The starting design is a 72-residue helical minibinder set against a phosphohydrolase from Eubacteriales.

Target sequence: MDRIQKIKEDPFYKECLTLNGDRERDRLFCRHDFQHMLEVSQISYNMIAGTGSLDEFAAKEGLPGVTGASEVIFAAGLLHDIGRWRQYDTGEDHALAGAVMARPVLERAGFQKEEIKAITSAIGDHRRAGPGSSFLGRVLCLADDLSRPCGTCNVRLDCYKYEYMETIRERSRHGSLPDVG

Starting binder: QASNYSEATLRRYQGLQQAIAANGDLEKFFAALDEVDEESPAGPHGFDDPDTVISAAERAFSPEQLEEILRR

All the structures here are computed, and every gain or loss in binding is a prediction, not a measurement.

From the binder's first helix, Gln17 rests on target Leu142 and Ala21 on target Met47. From its second, Leu26 and Phe30 cover a largely hydrophobic patch around target Phe135, flanked by salt bridges from Glu27 to target Lys60 and from Asp34 to target Arg138. A binder loop lays Phe47 against target Ala129, Cys141 and Leu142, and holds Asp48 near target Asp145.

What does Q18D do in the first helix? The variant scores far below the starting design, which stays the current lead. Binder Gln18 only grazes target Leu146, whereas aspartate lies against it and forms a salt bridge with target Arg156 in a shifted pose. These contacts do not explain the drop, though pressing a charge against leucine may be costly.

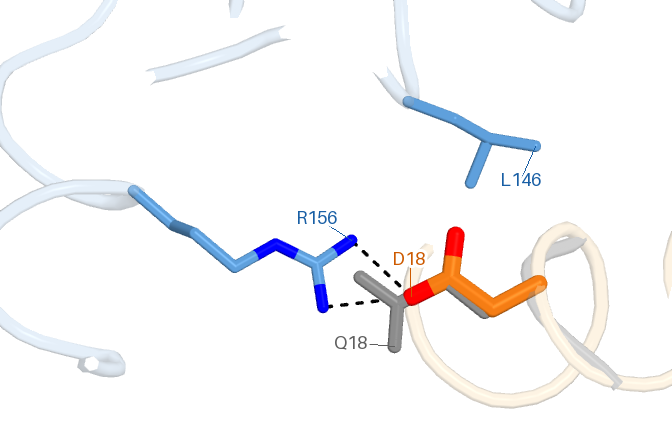
Q18D is shown near target Leu146 and Arg156, with the old side chain gray, the new one orange and the target's residues blue. Dashes in these pictures mark polar contacts in a single prediction; the text counts only contacts that most of the models share.

How does Q14Y+A21D+L26V fare? By the model it is far less likely to bind, and it is dropped. Binder Gln14 only brushes target Arg156, but Ala21 and Leu26 both touch target Met47, with Leu26 also reaching Thr51 and Phe135. The variant has no reliable placement. Adding a charge and shortening a side chain on this greasy surface could both hurt, but the mutations cannot be judged separately.

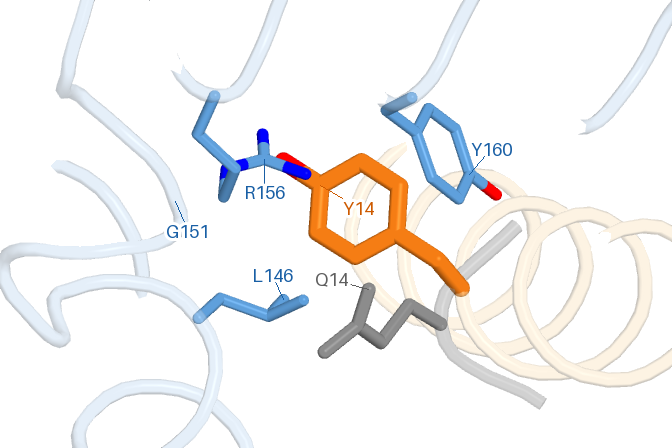
Q14Y is shown with target Leu146, Gly151, Arg156 and Tyr160.

What about E7G+L26N+E27H? It scores far below the current lead, with no dependable pose, and is set aside. Binder Glu7 has no lasting target contact to lose. Asparagine, however, makes the hydrophobic position 26 polar, and histidine removes the negative charge paired with target Lys60. Either could matter, as could a helix-loosening glycine.

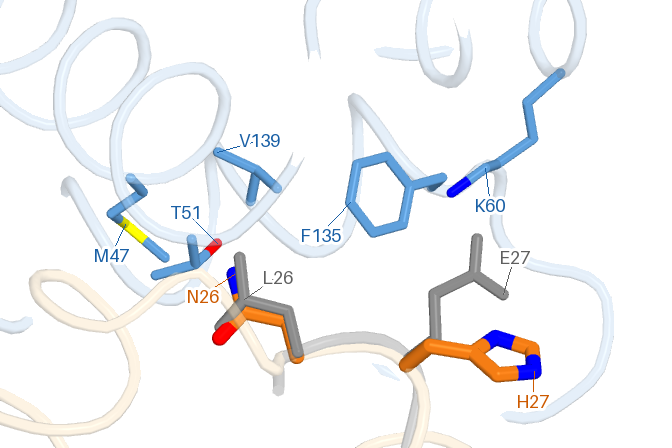
L26N and E27H are shown among target Met47, Thr51, Lys60, Phe135 and Val139.

What follows from S3R+Q14L? This variant scores above the starting design and becomes the current lead. Where binder Gln14 skims target Arg156, leucine settles against both Arg156 and Leu157. The binder's new Arg3 lightly touches target Tyr164, and its Tyr5 meets that ring as the pose moves. Added nonpolar contact is a plausible cause, though neither mutation is tested alone.

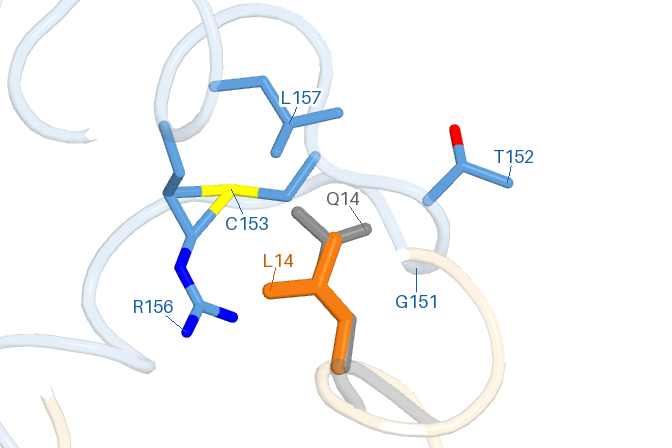
Q14L is shown beside target Gly151, Thr152, Cys153, Arg156 and Leu157.

Does N23V, at the end of the first helix, change anything? It scores far below the current lead and is discarded. Asparagine and valine both just graze target Thr51, but the pose shifts and binder Tyr5 leaves target Tyr164. One possible reason is that branched valine suits a helix end poorly, disturbing the turn toward Leu26.

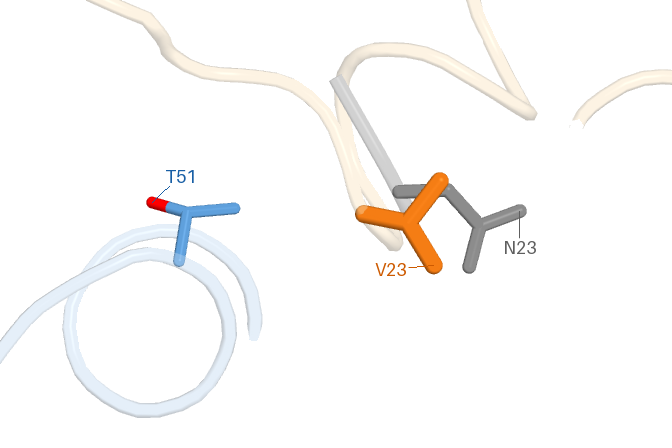
N23V is shown next to target Thr51.

What happens when Y5F removes a hydroxyl from the binder's opening loop? The score is about level, so Tyr5 stays. Tyrosine lies against target Tyr164, while phenylalanine finds no consistent partner. That contact therefore seems dispensable, and its loss is unlikely to account for the N23V result.

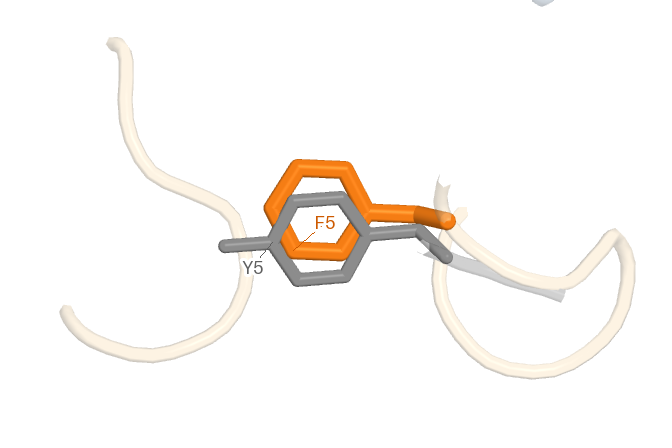
Y5F is shown with no target residue close enough to be drawn.

Where does G24D+D34L+F47H land? It falls far below the current lead and is not kept. Binder Gly24 only skims target Thr51, Asp34 pairs with target Arg138, and Phe47 covers target Cys141 and Leu142. The model cannot place the variant with confidence. Leucine cannot form the salt bridge, histidine is more polar than phenylalanine, and aspartate restricts a turn more than glycine does, so the blame may be shared.

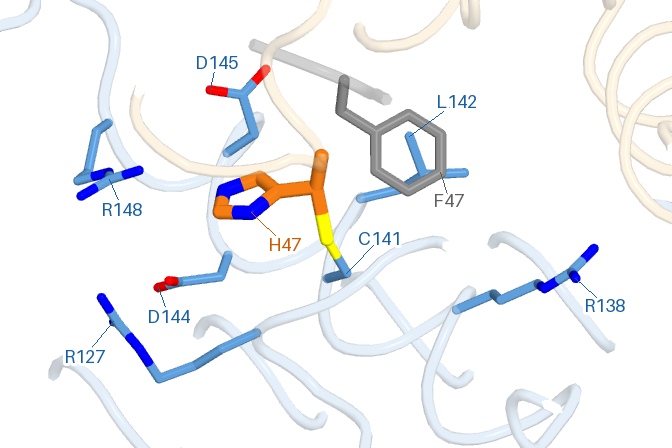
F47H is shown with nearby target residues, including Arg138, Cys141, Leu142 and Asp145.

And Q17K, in the first helix? By the model it is more likely to bind, and it takes over as the current lead. Binder Gln17 rests on target Leu142, whereas lysine forms a salt bridge with target Asp145. The mutation is made alone, so the gain belongs to it, probably through that charge pairing. The pose shifts, and binder Tyr5 again parts from target Tyr164.

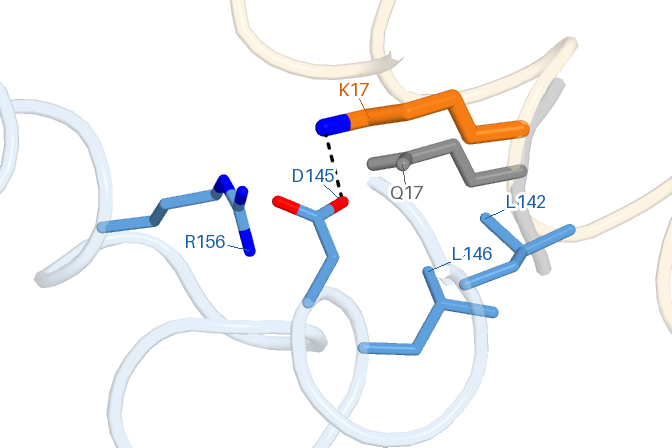
Q17K is shown with target Leu142, Asp145, Leu146 and Arg156.

What comes of P44F in a binder loop? It scores much the same as the current lead, and proline is retained. Pro44 has no regular target contact, while phenylalanine spreads across target Arg128, Ala129, Gly130 and Pro131. Extra contact brings no predicted benefit here, perhaps because the loop also loses proline's rigidity.

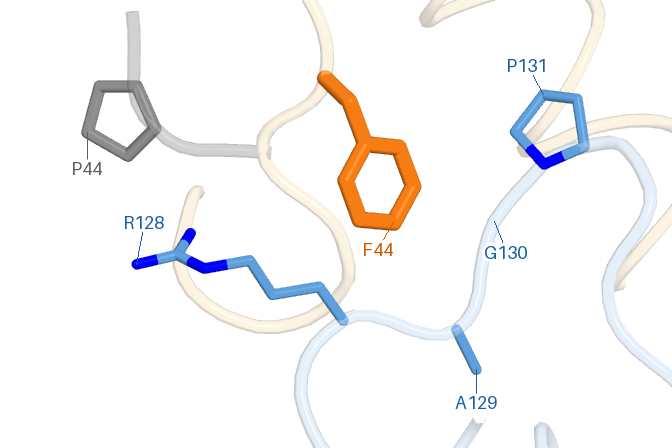
P44F is shown alongside target Arg128, Ala129, Gly130 and Pro131.

How does N4Q+R11Q compare? The score hardly moves, and the current lead stands. Neither binder position holds a stable contact with the target before or after, which fits their tolerance of these polar replacements.

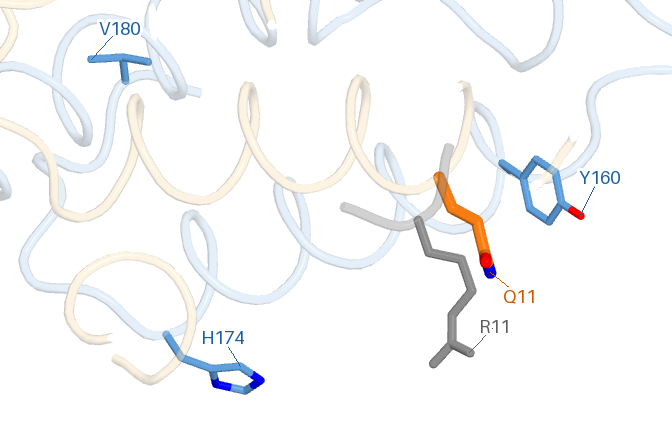
R11Q is shown with target Tyr160, His174 and Val180.

What is the effect of L10R+D34N? The variant is far less likely to bind, by the model, and is left behind. Binder position 10 stays clear of the target with either residue. Binder Asp34 touches target Pro131 and forms a salt bridge with Arg138, while neutral asparagine keeps only a hydrogen bond to Arg138. This suggests the charge matters, although Arg10 might also disturb the binder's fold.

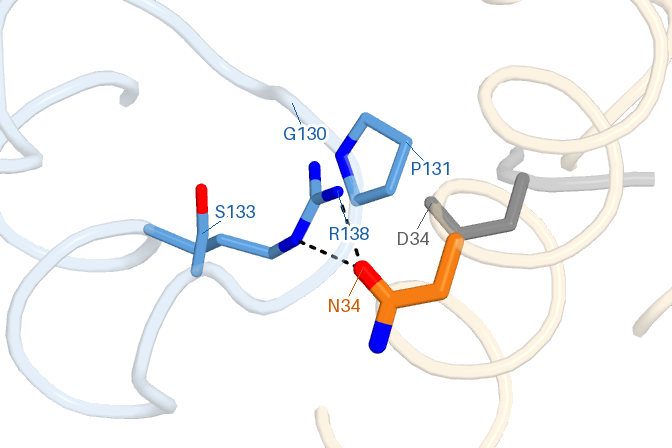
D34N is shown near target Gly130, Pro131, Ser133 and Arg138.

Does N4E make a difference? It scores about even with the current lead and is not adopted. Like asparagine and glutamine at this binder position, glutamate makes no persistent target contact, so its charge appears to matter little.

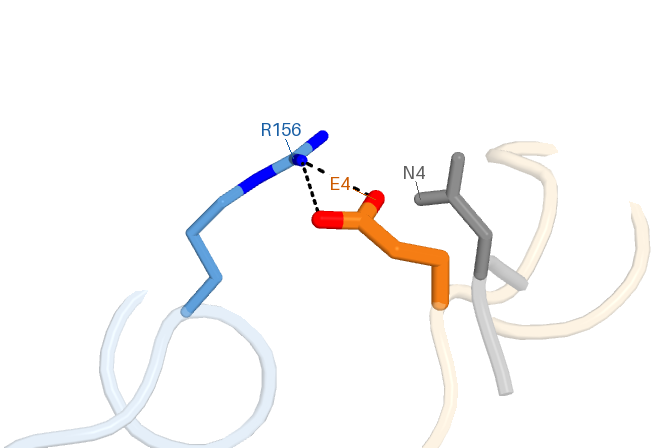
N4E is shown with target Arg156.

How does the model judge A22L+L70V? It scores below the current lead, which is unchanged. Binder Ala22 brushes target Gly50 and Thr51, leucine brushes only Thr51, and position 70 stays off the target. In the shifted pose, binder Glu7, Arg11 and Tyr13 reach target Lys161, Leu157 and Tyr160, respectively. Meanwhile binder Glu27 loses target Phe135, and Asp34 loses target Pro131. Gains along the first helix apparently fail to repay losses along the second.

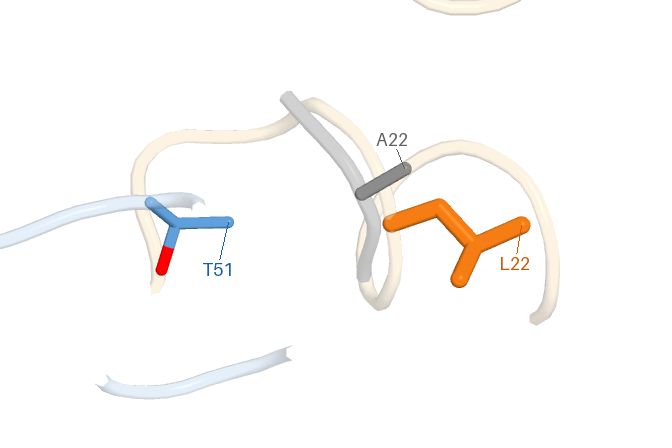
A22L is shown beside target Thr51.

What does A2L+L33I+D48G bring? It scores above the current lead and replaces it. Binder position 2 remains out of contact, and Ile33 now grazes target Arg138. Glycine removes the negative charge that binder Asp48 holds near target Asp145, and binder Lys17 gains contact with target Leu146. Relief of charge repulsion is an appealing explanation, but no variant isolates it.

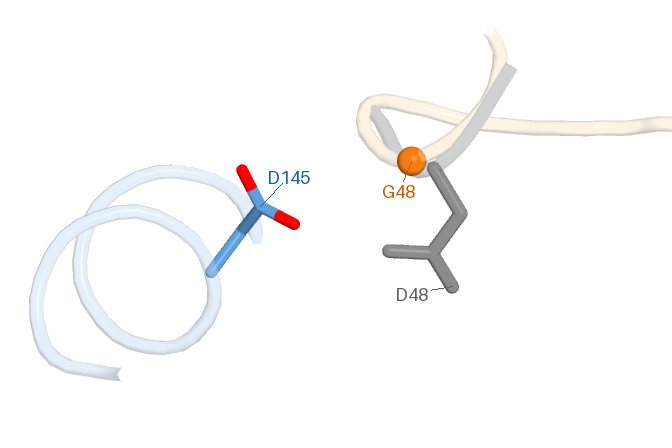
D48G is shown next to target Asp145.

What happens with L2N+L14Q+F30R? The variant scores far below the current lead, has no trustworthy pose, and is dropped. Binder Leu2 and, by now, Leu14 lack steady target contacts. Phe30, however, sits against target Phe135, Arg138 and Val139, with a backbone hydrogen bond to Arg138. Arginine would bring positive charge into a hydrophobic site beside another arginine, making F30R the likeliest cause, though an unproven one.

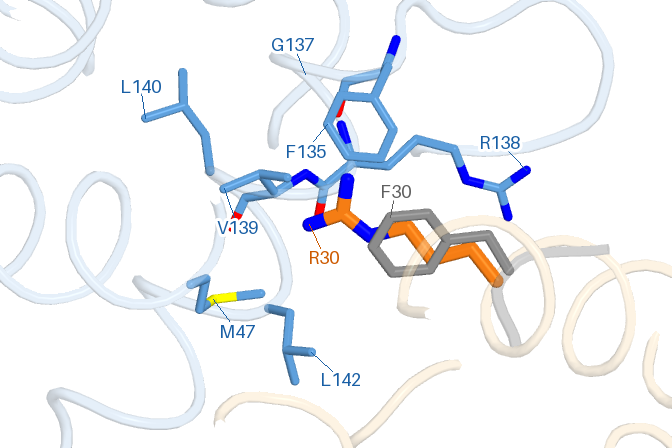
F30R is shown among target residues including Met47, Phe135, Arg138, Val139 and Leu142.

And what of A22S on its own? It is about as likely to bind as the current lead, by the model, so alanine stays. Both small binder side chains lightly touch target Gly50 and Thr51, and the added hydroxyl seems neither to help nor to crowd this edge.

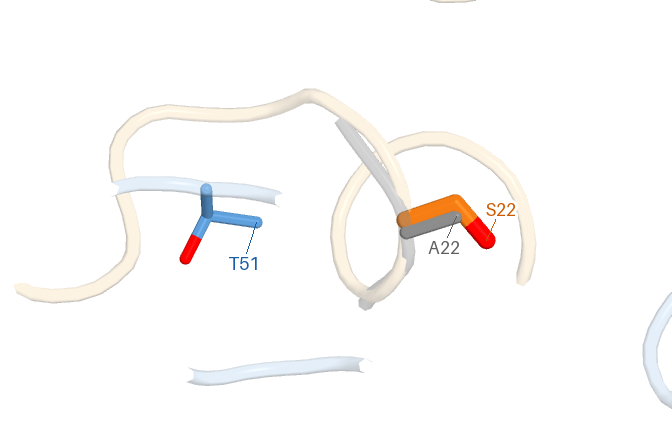
A22S is shown near target Thr51.

How does L2A+L14E+K17M turn out? It scores far below the current lead and is not carried forward. Binder position 2 still touches nothing, and Glu14 only skims target Thr152, Leu157 and Tyr160. Methionine keeps the contact of binder Lys17 with target Leu142 but gives up Leu146 and the salt bridge to Asp145. Binder Tyr13 gains a hydrogen bond to that aspartate, while Phe47 loses touch with it. The missing charge pair fits the lesson of Q17K, though the other mutations may contribute.

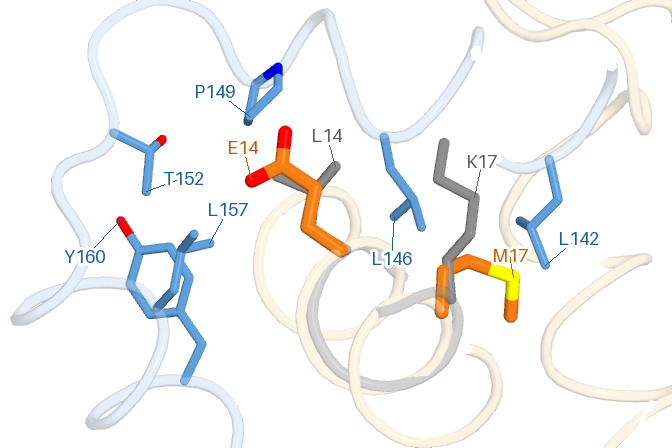
K17M and L14E are shown with target Leu142, Leu146, Pro149, Thr152, Leu157 and Tyr160.

The best design overall carries A2L+S3R+Q14L+Q17K+L33I+D48G. It scores far above the starting design, and its interface is predicted with confidence.

Final binder: QLRNYSEATLRRYLGLKQAIAANGDLEKFFAAIDEVDEESPAGPHGFGDPDTVISAAERAFSPEQLEEILRR

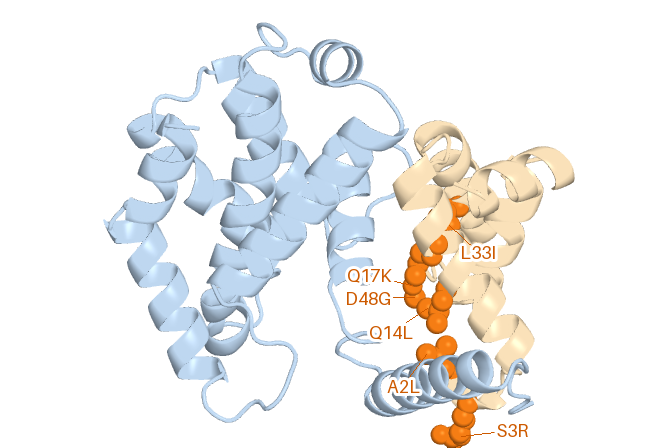
The final complex is shown with the target pale blue, the binder pale orange and the side chains that differ from the start as orange spheres.

Against this target, the predictions favor a hydrophobic center bordered by matched charges. The center uses a small Ala21 against target Met47, Leu26 against target Met47, Thr51 and Phe135, and aromatic Phe30 against target Phe135, Arg138 and Val139. Binder Phe47 extends the cover to target Cys141 and Leu142. Around these, the favored designs keep acidic Glu27 and Asp34 opposite target Lys60 and Arg138. The clearest single gain is a positive Lys17 facing target Asp145. Leucine at binder position 14 and an uncharged position 48 also accompany gains, though only in combinations.

The predictions argue against aspartate at binder position 18 and valine at 23. With less certainty, they disfavor polar or charged side chains in the hydrophobic center, a neutral residue at 34 and bulk at 22. Extra contacts at the rim do not by themselves improve predicted binding, least of all when the second helix loses some of its own.